The target was a bacterial DUF1844 domain-containing protein, or possibly one domain of it: MNRPLDLRDLVALLVTQALVALGELPDPRSNQQQMDLDAARLAIDLLDVLEQRTRAARSDEEERILLGSLAELRLAYVRVRDAASSAPQPSEGMRG

The starting binder was an antibody Fv, with heavy and light variable domains: VH: EVQLQQSGGELAKPGASVKMSCKSSGYDFLRYIIHWAKQAAGAGLEWIGYIMIEFGSTAYNAAFKGKATLAADKSSSTAYMAAAALTSEDSAVYYCARQYSSAPDYWGQGTTLTVSS VL: DVLMTQAPLTLPVSLGDQASISCRSSQADKKGNPIKYLEWYLQKPGQSPALLIYKISNRASGVPDRFSGSGSGTDFTLKISRVEAEDLGVYYCFQSQEVPYTFGGGTKLEIK

Predicted complex (target, then binder):
């Protein structure tokens, strides 16, 4: 059954954009996984704006999906961003 | 040089609160996640939670919800953990650690909290 | 929660021996994915924990190559090919895949 669009649909759009930008989903236009951290951050920041502006007017399910998506995407963003960097370094006690 | 310098040891009475600090230097504090862990005397490590500095968001081990509160001051590159309603079971060494890439890599030296019985 | 069980609790060795420490997770993550964010730490006496291995098998920078990590699914192993005096202390595995993150109970490596 078709339902009217609601907050969950907007969240799903932004989540998908973030996941494509993080290389977690294939880009449908190129069919390649390429990282675009600026685009990923933009999608995450837009979800944050959405969370702040909807606090007074969302269902329990909408809130669960929005807050859960933000938590997952923020962690994924940090991990993808930092995976393009050098390896983690141990504290001084193991370096040497 | 990356460093996490934790605040000095604390001696507290039951029922009191403490706030301990973890000052970072030698890296871009804003980009990273700070984890906190507890180690009671003679015991293993227990994860308390993290704060994502960049996003100002936290996650907690349910065992520490209501006990611990994580915060950060971006201007001083300092993360904080407050612990409330202290009992002798809260006596432990508390560590902060930054997460770089996928793993906590640099750890502070630990803050010893002693709650009198 | 994903619980991490280490064995043995205490591992007495002679210097130069090979040592092997196991870590087992109680389950895969909530989505059914295999654990891939699995770390090993060494806590030497009187010191903070120090990262040895991240993502199951990758040595942290500067960690000697006598340390190796392996495993998949729910079973993970840290091996030390030739134990040196500086390797003594307590080893912890750590999963950082699913909140709450969890440590194993620790394995104390000591001279027999």
């Amino acid at each position: 059954m078709n339902r009217p669009l609601d907050l969950r649909d907007l969240v799903a759009l932004l989540v998908t954009q973030a996941l494509v930008a993080l290389g977690e989903l294939p880009d449908p236009r190129s069919n390649q996984q390429q990282m675009d951290l600026d685009a990923a951050r933009l999608a995450i920041d837009l979800l944050d704006v959405l969370e702040q502006r909807t606090r007074a007017a969302r269902s329990d399910e909408e809130e669960r999906i929005l807050l859960g998506s933000l938590a997952e995407l923020r962690l994924a963003y940090v991990r993808v961003r930092d995976a393009a960097s050098s390896a983690p370094q141990p504290s001084e006690g193991m370096r040497g | 040089e990356v460093q996490l310098q934790q605040s000095g040891g604390e001696l507290a009475k039951p029922g009191a609160s403490v706030k301990m600090s973890c000052k970072s230097s030698g890296y871009d504090f804003l980009r990273y996640i700070i984890h906190w862990a507890k180690q009671a005397a003679g015991a293993g490590l227990e994860w308390i939670g993290y704060i994502m500095i960049e996003f100002g968001s936290t996650a907690y081990n349910a065992a520490f919800k209501g006990k611990a509160t994580l915060a950060a001051d971006k201007s001083s590159s300092t993360a904080y953990m407050a612990a409330a309603a202290l009992t002798s079971e809260d006596s432990a060494v508390y560590y902060c650690a930054r997460q770089y890439s996928s793993a906590p890599d640099y750890w502070g030296q630990g803050t010893t909290l002693t709650v009198s019985s | 929660d994903v619980l991490m069980t280490q064995a043995p609790l205490t591992l007495p060795v002679s210097l130069g021996d090979q040592a092997s420490i196991s870590c087992r997770s109680s389950q895969a993550d909530k989505k059914g994915n295999p654990i891939k964010y699995l770390e090993w730490y060494l806590q030497k006496p009187g010191q903070s924990p120090a990262l040895l291995i991240y993502k199951i098998s990758n040595r942290a920078s500067g960690v000697p190559d006598r340390f190796s990590g392996s495993g998949s699914g729910t079973d993970f192993t840290l091996k030390i090919s030739r134990v040196e005096a500086e390797d003594l202390g307590v080893y912890y595995c750590f999963q950082s895949q699913e909140v709450p993150y969890t440590f194993g109970g620790g394995t104390k490596l000591e001279i027999k």

The site was mostly helical. It included the target's basic R41, R74, R79 and R81, acidic E72 and D82, and largely nonpolar L75, Y77 and V78, then continued through a loop from S86 to S91 and on to M94. Residues are numbered sequentially along each chain, not by an antibody convention. Every structure and outcome here was computed, and none was checked by experiment.

## Mutant 1: heavy-chain Y100H

The heavy-chain replacement Y100H, in CDR-H3, scored above the starting design and was kept. The starting antibody could not be placed reliably on the target, whereas this mutant took up a defined position, with the histidine just reaching target D82 and S85. A smaller, more polar ring may have suited that polar patch, although such slight contacts explained little.

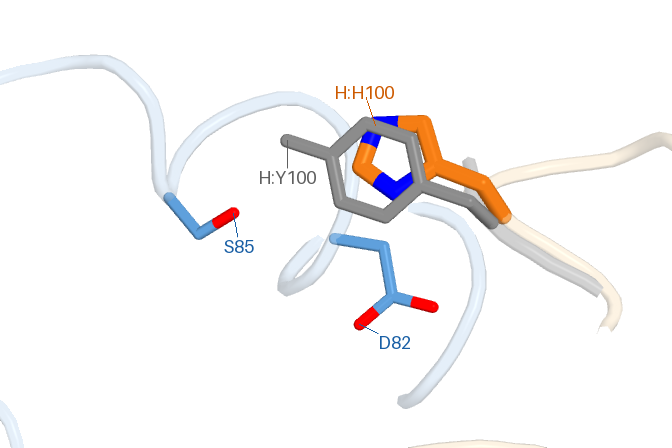
Heavy-chain Y100H near target D82 and S85, with the old binder laid onto the new pose, the old side chain gray, the new one orange and target residues blue. Dashes in these pictures mark polar contacts in a single prediction; the description keeps to bonds found in a majority of the models.

## Mutant 2: heavy-chain S101Y

Predicted binding was weaker with heavy-chain S101Y than in the best design so far. The serine had rested against target D82 and shared a backbone hydrogen bond with it. With tyrosine, the antibody's placement became uncertain, perhaps because a rigid, bulky ring was hard to fit so close to the helix.

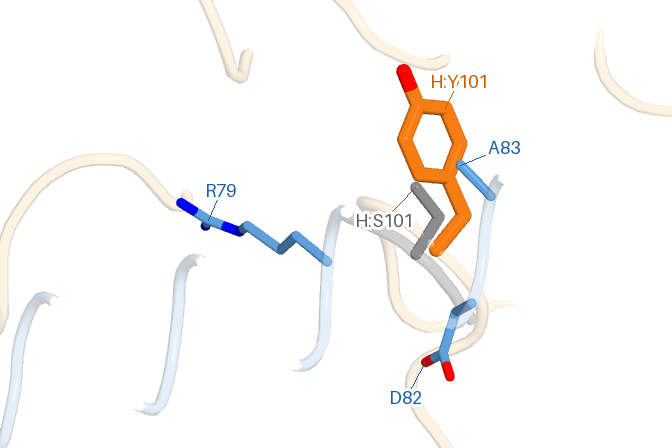
Heavy-chain S101Y laid onto the earlier pose, beside target R79, D82 and A83.

## Mutant 3: heavy-chain E54V

Heavy-chain E54V, in CDR-H2, scored far below the best design so far. The glutamate had lain against target R41 and formed salt bridges with both R41 and R81. Valine offered these arginines no opposite charge, and no dependable complex emerged, suggesting that the charge pairing helped anchor the antibody.

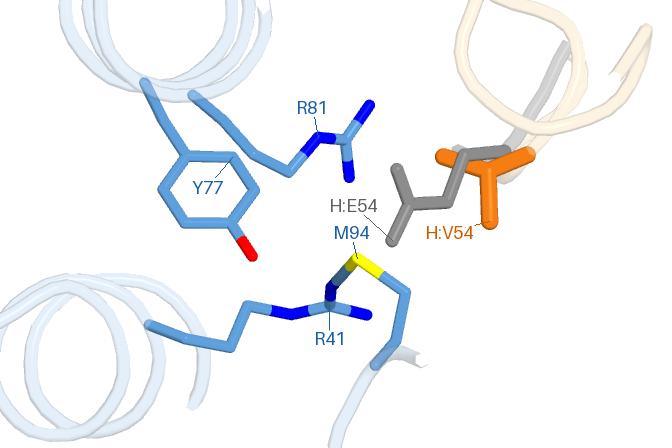
Heavy-chain E54V laid onto the earlier pose, with target R41, Y77, R81 and M94.

## Mutant 4: heavy-chain F55K, light-chain K31A/Y37F/S96Y

Combining heavy-chain F55K with light-chain K31A/Y37F/S96Y made predicted binding much weaker. Heavy-chain F55 had nestled against target R41, R74 and Y77, where a lysine would probably be repelled. Light-chain K31 had formed a salt bridge with target E72, while light-chain Y37 and S96 had held target R79 through packing and a backbone hydrogen bond, respectively. The mutant had no reliable placement, and no single replacement could be blamed.

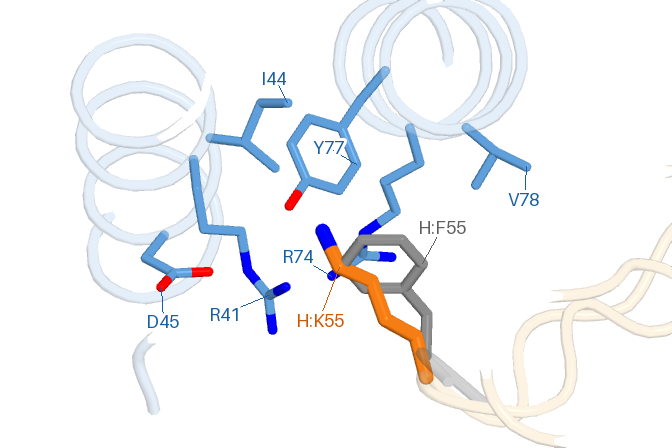
Heavy-chain F55K laid onto the earlier pose, among target residues including R41, R74 and Y77.

## Mutant 5: heavy-chain R31P/Y50F/E54D/F55T

Heavy-chain R31P/Y50F/E54D/F55T was far inferior by the score. Heavy-chain R31 had met target R81 through packing and a backbone hydrogen bond, while heavy-chain Y50 had lacked a steady partner. Afterwards the whole arrangement was uncertain. Proline may have strained CDR-H1, aspartate may have fallen short of target R41 and R81, and threonine lacked the broad aromatic face, but these effects could not be separated.

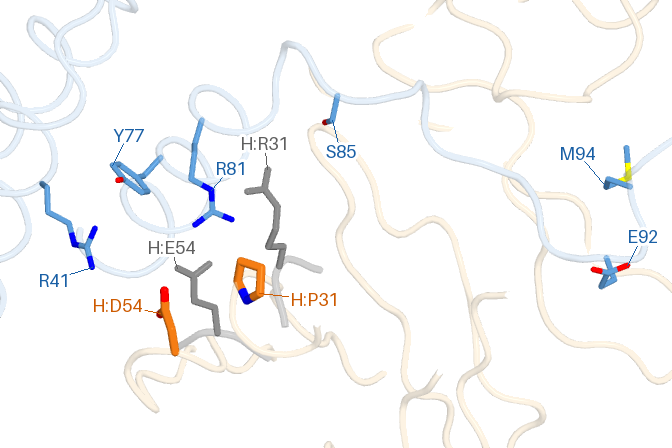
Heavy-chain R31P/E54D, with target residues including R41, Y77 and R81.

## Mutant 6: heavy-chain Y32K

With heavy-chain Y32K, in CDR-H1, predicted binding was stronger, and this replacement joined Y100H in the best design so far. The tyrosine had only grazed target D82, whereas the lysine formed a salt bridge with it. Heavy-chain S101 also gained contact with target P88. Giving the aspartate a positive partner was the likeliest source of the improvement.

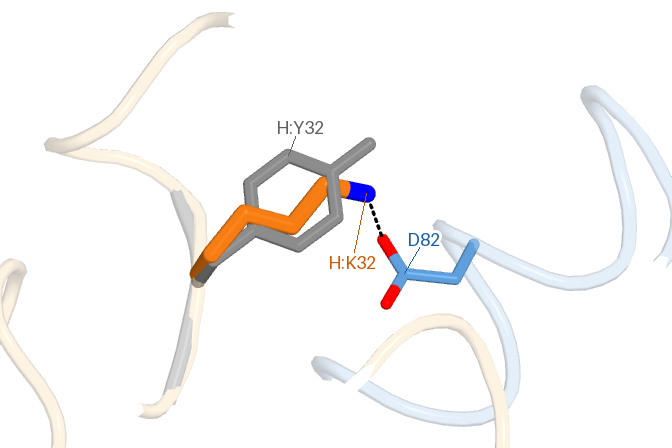
Heavy-chain Y32K beside target D82, with the old binder laid onto the new pose.

## Mutant 7: heavy-chain R31T/S101I/D105N, light-chain Y37A

Heavy-chain R31T/S101I/D105N with light-chain Y37A scored far below the best design so far. Heavy-chain T31 and I101 preserved the backbone hydrogen bonds to target R81 and D82, but the antibody shifted. Heavy-chain N105 lost the aspartate's hold on target P88 and Q89, light-chain A37 no longer reached target R79, and heavy-chain H100 lost its hydrogen bonds to target S86. A looser grip on the target loop plausibly contributed, though its cause was not isolated.

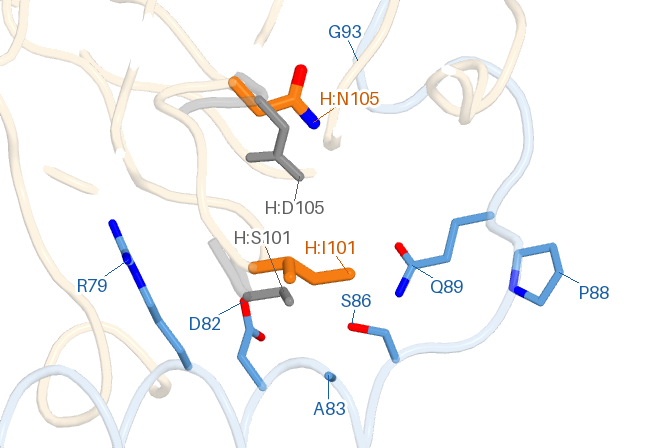
Heavy-chain S101I/D105N, with target residues including D82, A83, P88 and Q89.

## Mutant 8: heavy-chain R31K

Heavy-chain R31K left predicted binding essentially unchanged and was not adopted at this step. Like arginine, lysine lay against target R81, kept the backbone hydrogen bond and placed a positive charge near another. Light-chain L51 picked up contact with target P88, to no evident benefit. The two long, basic side chains appeared interchangeable here.

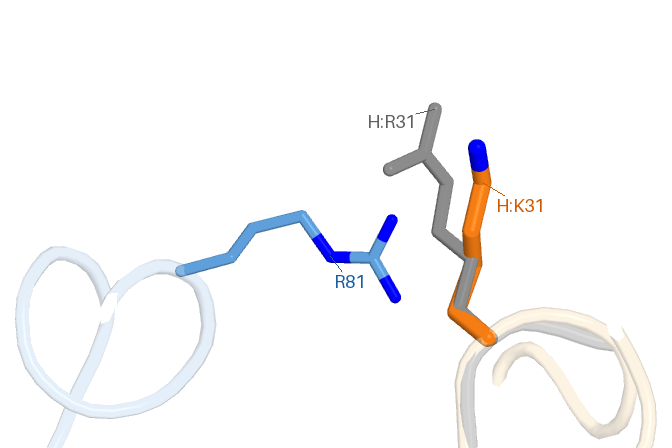
Heavy-chain R31K beside target R81.

## Mutant 9: heavy-chain I33V

The heavy-chain I33V mutant scored about level with the best design so far, which stayed in place. Isoleucine had pressed against target V78, while the shorter valine only brushed V78 and L75. Close packing at this CDR-H1 position therefore seemed to matter little.

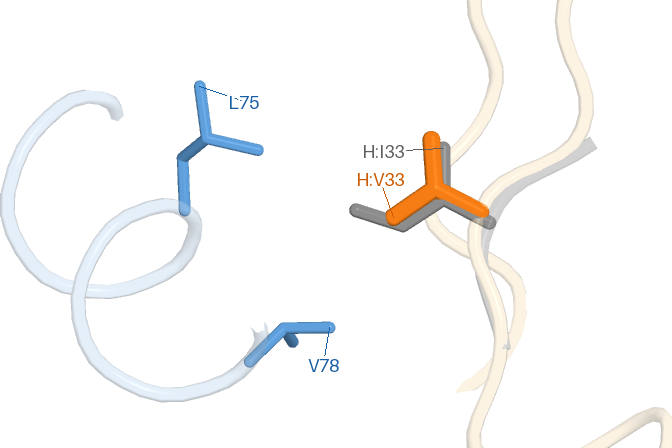
Heavy-chain I33V near target L75 and V78.

## Mutant 10: heavy-chain F55P

Predicted binding became much weaker with heavy-chain F55P. Of the phenylalanine's target partners, R41, R74 and Y77, proline retained only R74. Neighbouring heavy-chain E54 also lost its salt bridges, and heavy-chain K32 came close to the like charge of target R81. New packing elsewhere, against target L75 and R79, did not compensate. Losing the aromatic ring, constraining the backbone, or both probably disturbed how CDR-H2 presented its glutamate.

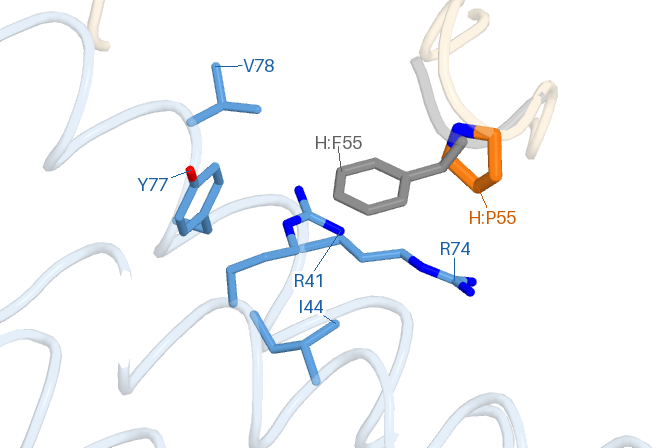
Heavy-chain F55P among target residues including R41, R74 and Y77.

## Mutant 11: heavy-chain R31G/Y50E, light-chain Y37F/S61T

Heavy-chain R31G/Y50E together with light-chain Y37F/S61T was inferior by the score. Glycine kept the backbone hydrogen bond to target R81 but lost the packing, and heavy-chain E50 gave up a faint contact with target L75. Light-chain F37 still leaned on target R79. Light-chain T61, however, lost the serine's backbone hydrogen bond with target P88 and its contact with Q89, and heavy-chain H100 also came off P88. Any of these losses could have contributed.

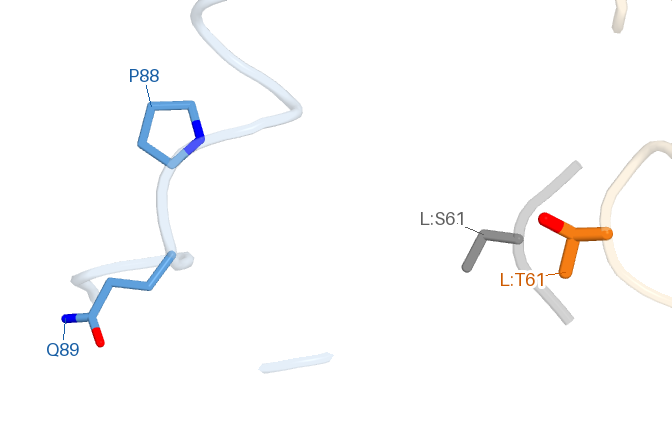
Light-chain S61T beside target P88 and Q89.

## Mutant 12: heavy-chain S57T

Heavy-chain S57T made no appreciable difference to predicted binding and was not retained. Serine and threonine both just skimmed target R74, so the extra methyl group presumably had room at this edge of CDR-H2. A new contact between heavy-chain S102 and target R79 brought no clear advantage.

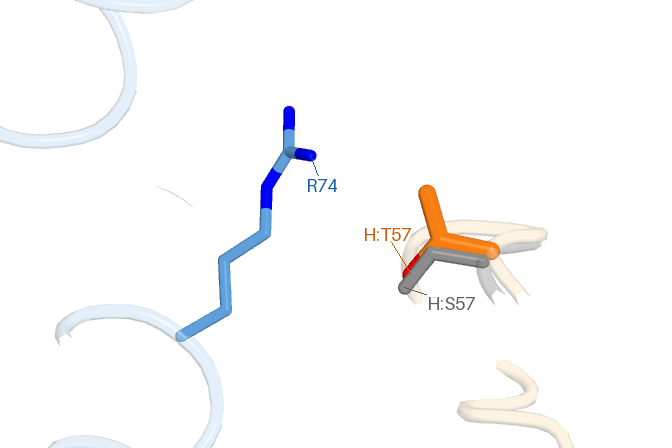
Heavy-chain S57T near target R74.

## Mutant 13: light-chain Y54H

By the score, light-chain Y54H was on a par with the best design so far, and the tyrosine stayed. Either ring at this framework position rested against target P88. Flat rings often pack well against proline, and histidine apparently supplied an adequate face.

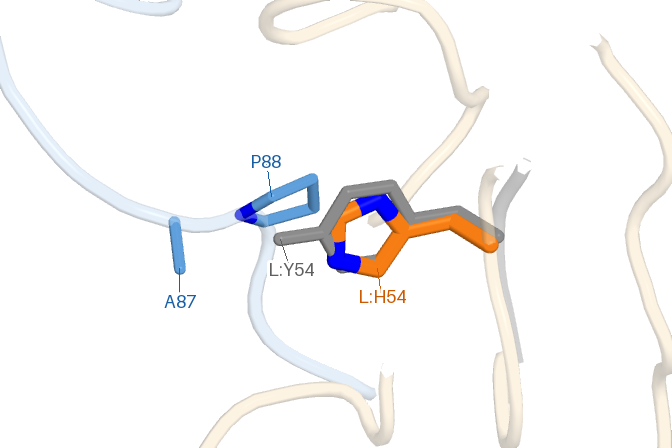
Light-chain Y54H beside target A87 and P88.

## Mutant 14: heavy-chain S101K

Heavy-chain S101K scored about the same as the best design so far and was set aside. Lysine kept the backbone hydrogen bond to target D82 but lost the serine's packing against D82, A83 and P88. Elsewhere, hydrogen bonds formed to target R79 while others to S86 and Q89 disappeared, possibly an even trade. A flexible side chain seemed easier to accommodate here than the earlier tyrosine.

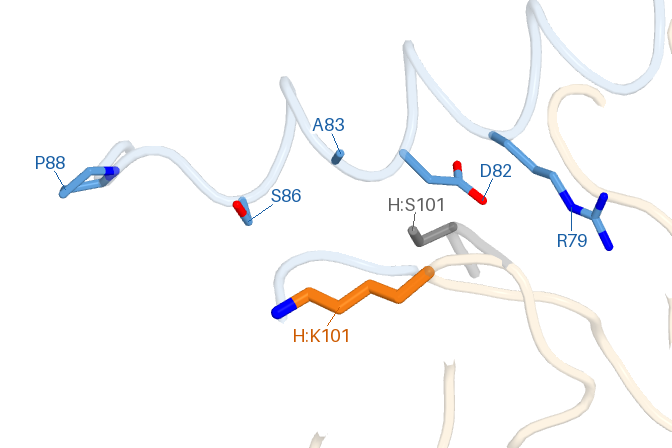
Heavy-chain S101K, with target R79, D82, A83, S86 and P88.

## Mutant 15: heavy-chain L30T/R31K/I33V/P104L

Heavy-chain L30T/R31K/I33V/P104L was superior by the score, and all four replacements were carried forward. Heavy-chain K31 and V33 behaved as they had singly, while positions 30 and 104 made no lasting target contact before or after.

The other differences lay in CDR-H3. Heavy-chain H100 gained a hydrogen bond to the backbone of target D82, and heavy-chain S102 and A103 settled against target R79 and P88, respectively. In exchange, heavy-chain S101 lost some packing and D105 lost its hydrogen bond to target Q89. Removing the proline may have let the loop adjust, but neither P104L nor L30T was tried alone, so the credit belonged to the combination.

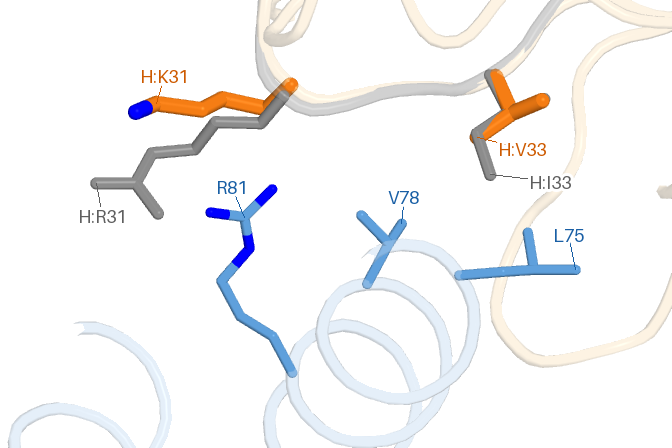
Heavy-chain R31K/I33V, with target L75, V78 and R81.

## Mutant 16: light-chain Y54L

Predicted binding held roughly steady with light-chain Y54L, which was not kept. Leucine lost the ring's contact with target P88, as did heavy-chain A103, and hydrogen bonds from heavy-chain H100 and Y106 to target S86 and Q89 disappeared. The contacts did not explain why these losses cost so little.

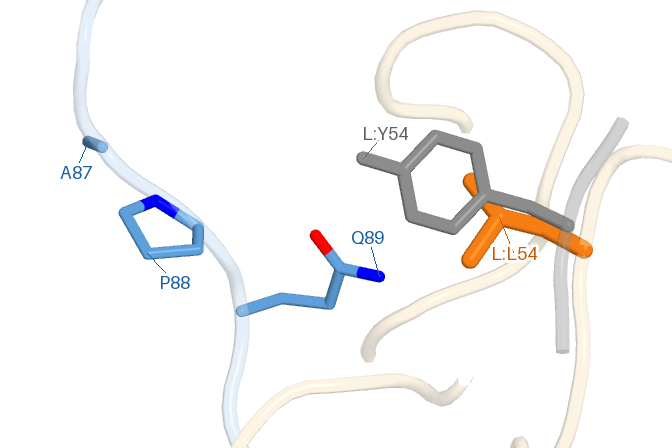
Light-chain Y54L near target A87, P88 and Q89.

## Mutant 17: light-chain A60I

Light-chain A60I, in CDR-L2, scored neither clearly above nor below the best design so far and was left out. Alanine had touched only target Q89, whereas isoleucine spread across P88, Q89 and P90. That gain may have been cancelled, since light-chain S61 and heavy-chain Y106 lost hydrogen bonds to the same loop and light-chain Y37 came away from target R79.

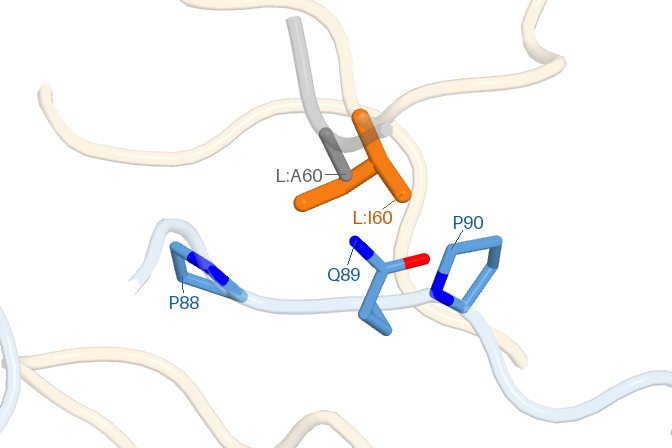
Light-chain A60I beside target P88, Q89 and P90.

## Mutant 18: heavy-chain Y50T/F55N/S101Y/Y106D

Heavy-chain Y50T/F55N/S101Y/Y106D gave much weaker predicted binding. Heavy-chain N55 kept only a glancing contact with target R74, and heavy-chain E54 lost its salt bridge to target R41, echoing F55P. Heavy-chain D106 lost the tyrosine's packing and hydrogen bond with target Q89. Heavy-chain T50 and Y101 gained packing against target L75 and R79, respectively, without rescuing the design. Disruption of CDR-H2 was a plausible contributor, though S101Y had also been unfavourable alone.

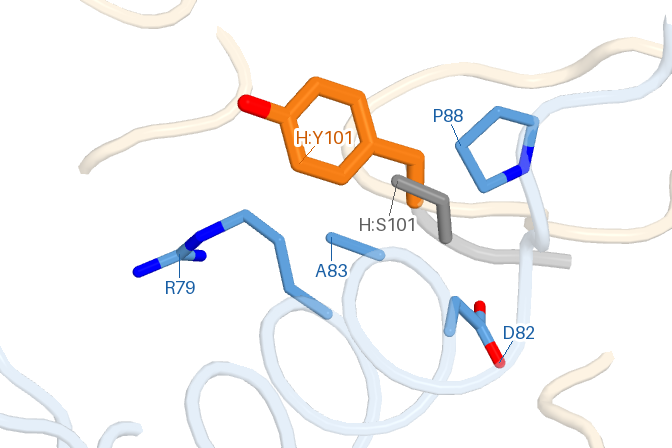
Heavy-chain S101Y, with target R79, D82, A83 and P88.

## The final design

The best design overall was mutant 15: VH: EVQLQQSGGELAKPGASVKMSCKSSGYDFTKKVIHWAKQAAGAGLEWIGYIMIEFGSTAYNAAFKGKATLAADKSSSTAYMAAAALTSEDSAVYYCARQHSSALDYWGQGTTLTVSS VL: DVLMTQAPLTLPVSLGDQASISCRSSQADKKGNPIKYLEWYLQKPGQSPALLIYKISNRASGVPDRFSGSGSGTDFTLKISRVEAEDLGVYYCFQSQEVPYTFGGGTKLEIK

It carried heavy-chain L30T/R31K/Y32K/I33V/Y100H/P104L and an unchanged light chain. It scored far above the start, and its interface was predicted with moderate confidence.

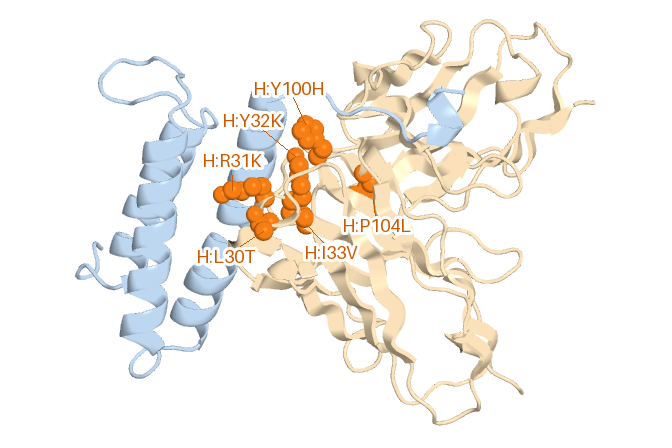
The whole final complex, with the target pale blue, the binder pale orange and side chains that differ from the start as orange spheres.

## What the predictions favoured

Along the target's helical surface, the predictions favoured complementary charges backed by packing: glutamate at heavy-chain 54 for target R41 and R81, phenylalanine at heavy-chain 55 against target R41, R74 and Y77, and lysine at heavy-chain 32 for target D82. Histidine was preferred to tyrosine at heavy-chain 100, where it finally hydrogen-bonded to target D82 and S86. Single replacements supported each of these choices.

The target loop around P88 and Q89 was held by heavy-chain A103, D105 and Y106 and light-chain S61, although evidence for their importance came only from combined mutants. The same limit applied to light-chain K31 opposite target E72, and to light-chain Y37 and S96 beside target R79. Nonpolar contacts from heavy-chain M52 to target R74 and L75, and from the light-chain framework to target M94, were never probed by replacement.

Conservative changes were tolerated at heavy-chain 31, 33 and 57, as were the replacements tried at light-chain 54 and 60. The predictions argued against removing the charge at heavy-chain 54, giving up the phenylalanine at heavy-chain 55, or putting tyrosine at heavy-chain 101, where serine or flexible lysine fitted. Extra packing brought no predicted gain when it came with the loss of the CDR-H2 salt bridges.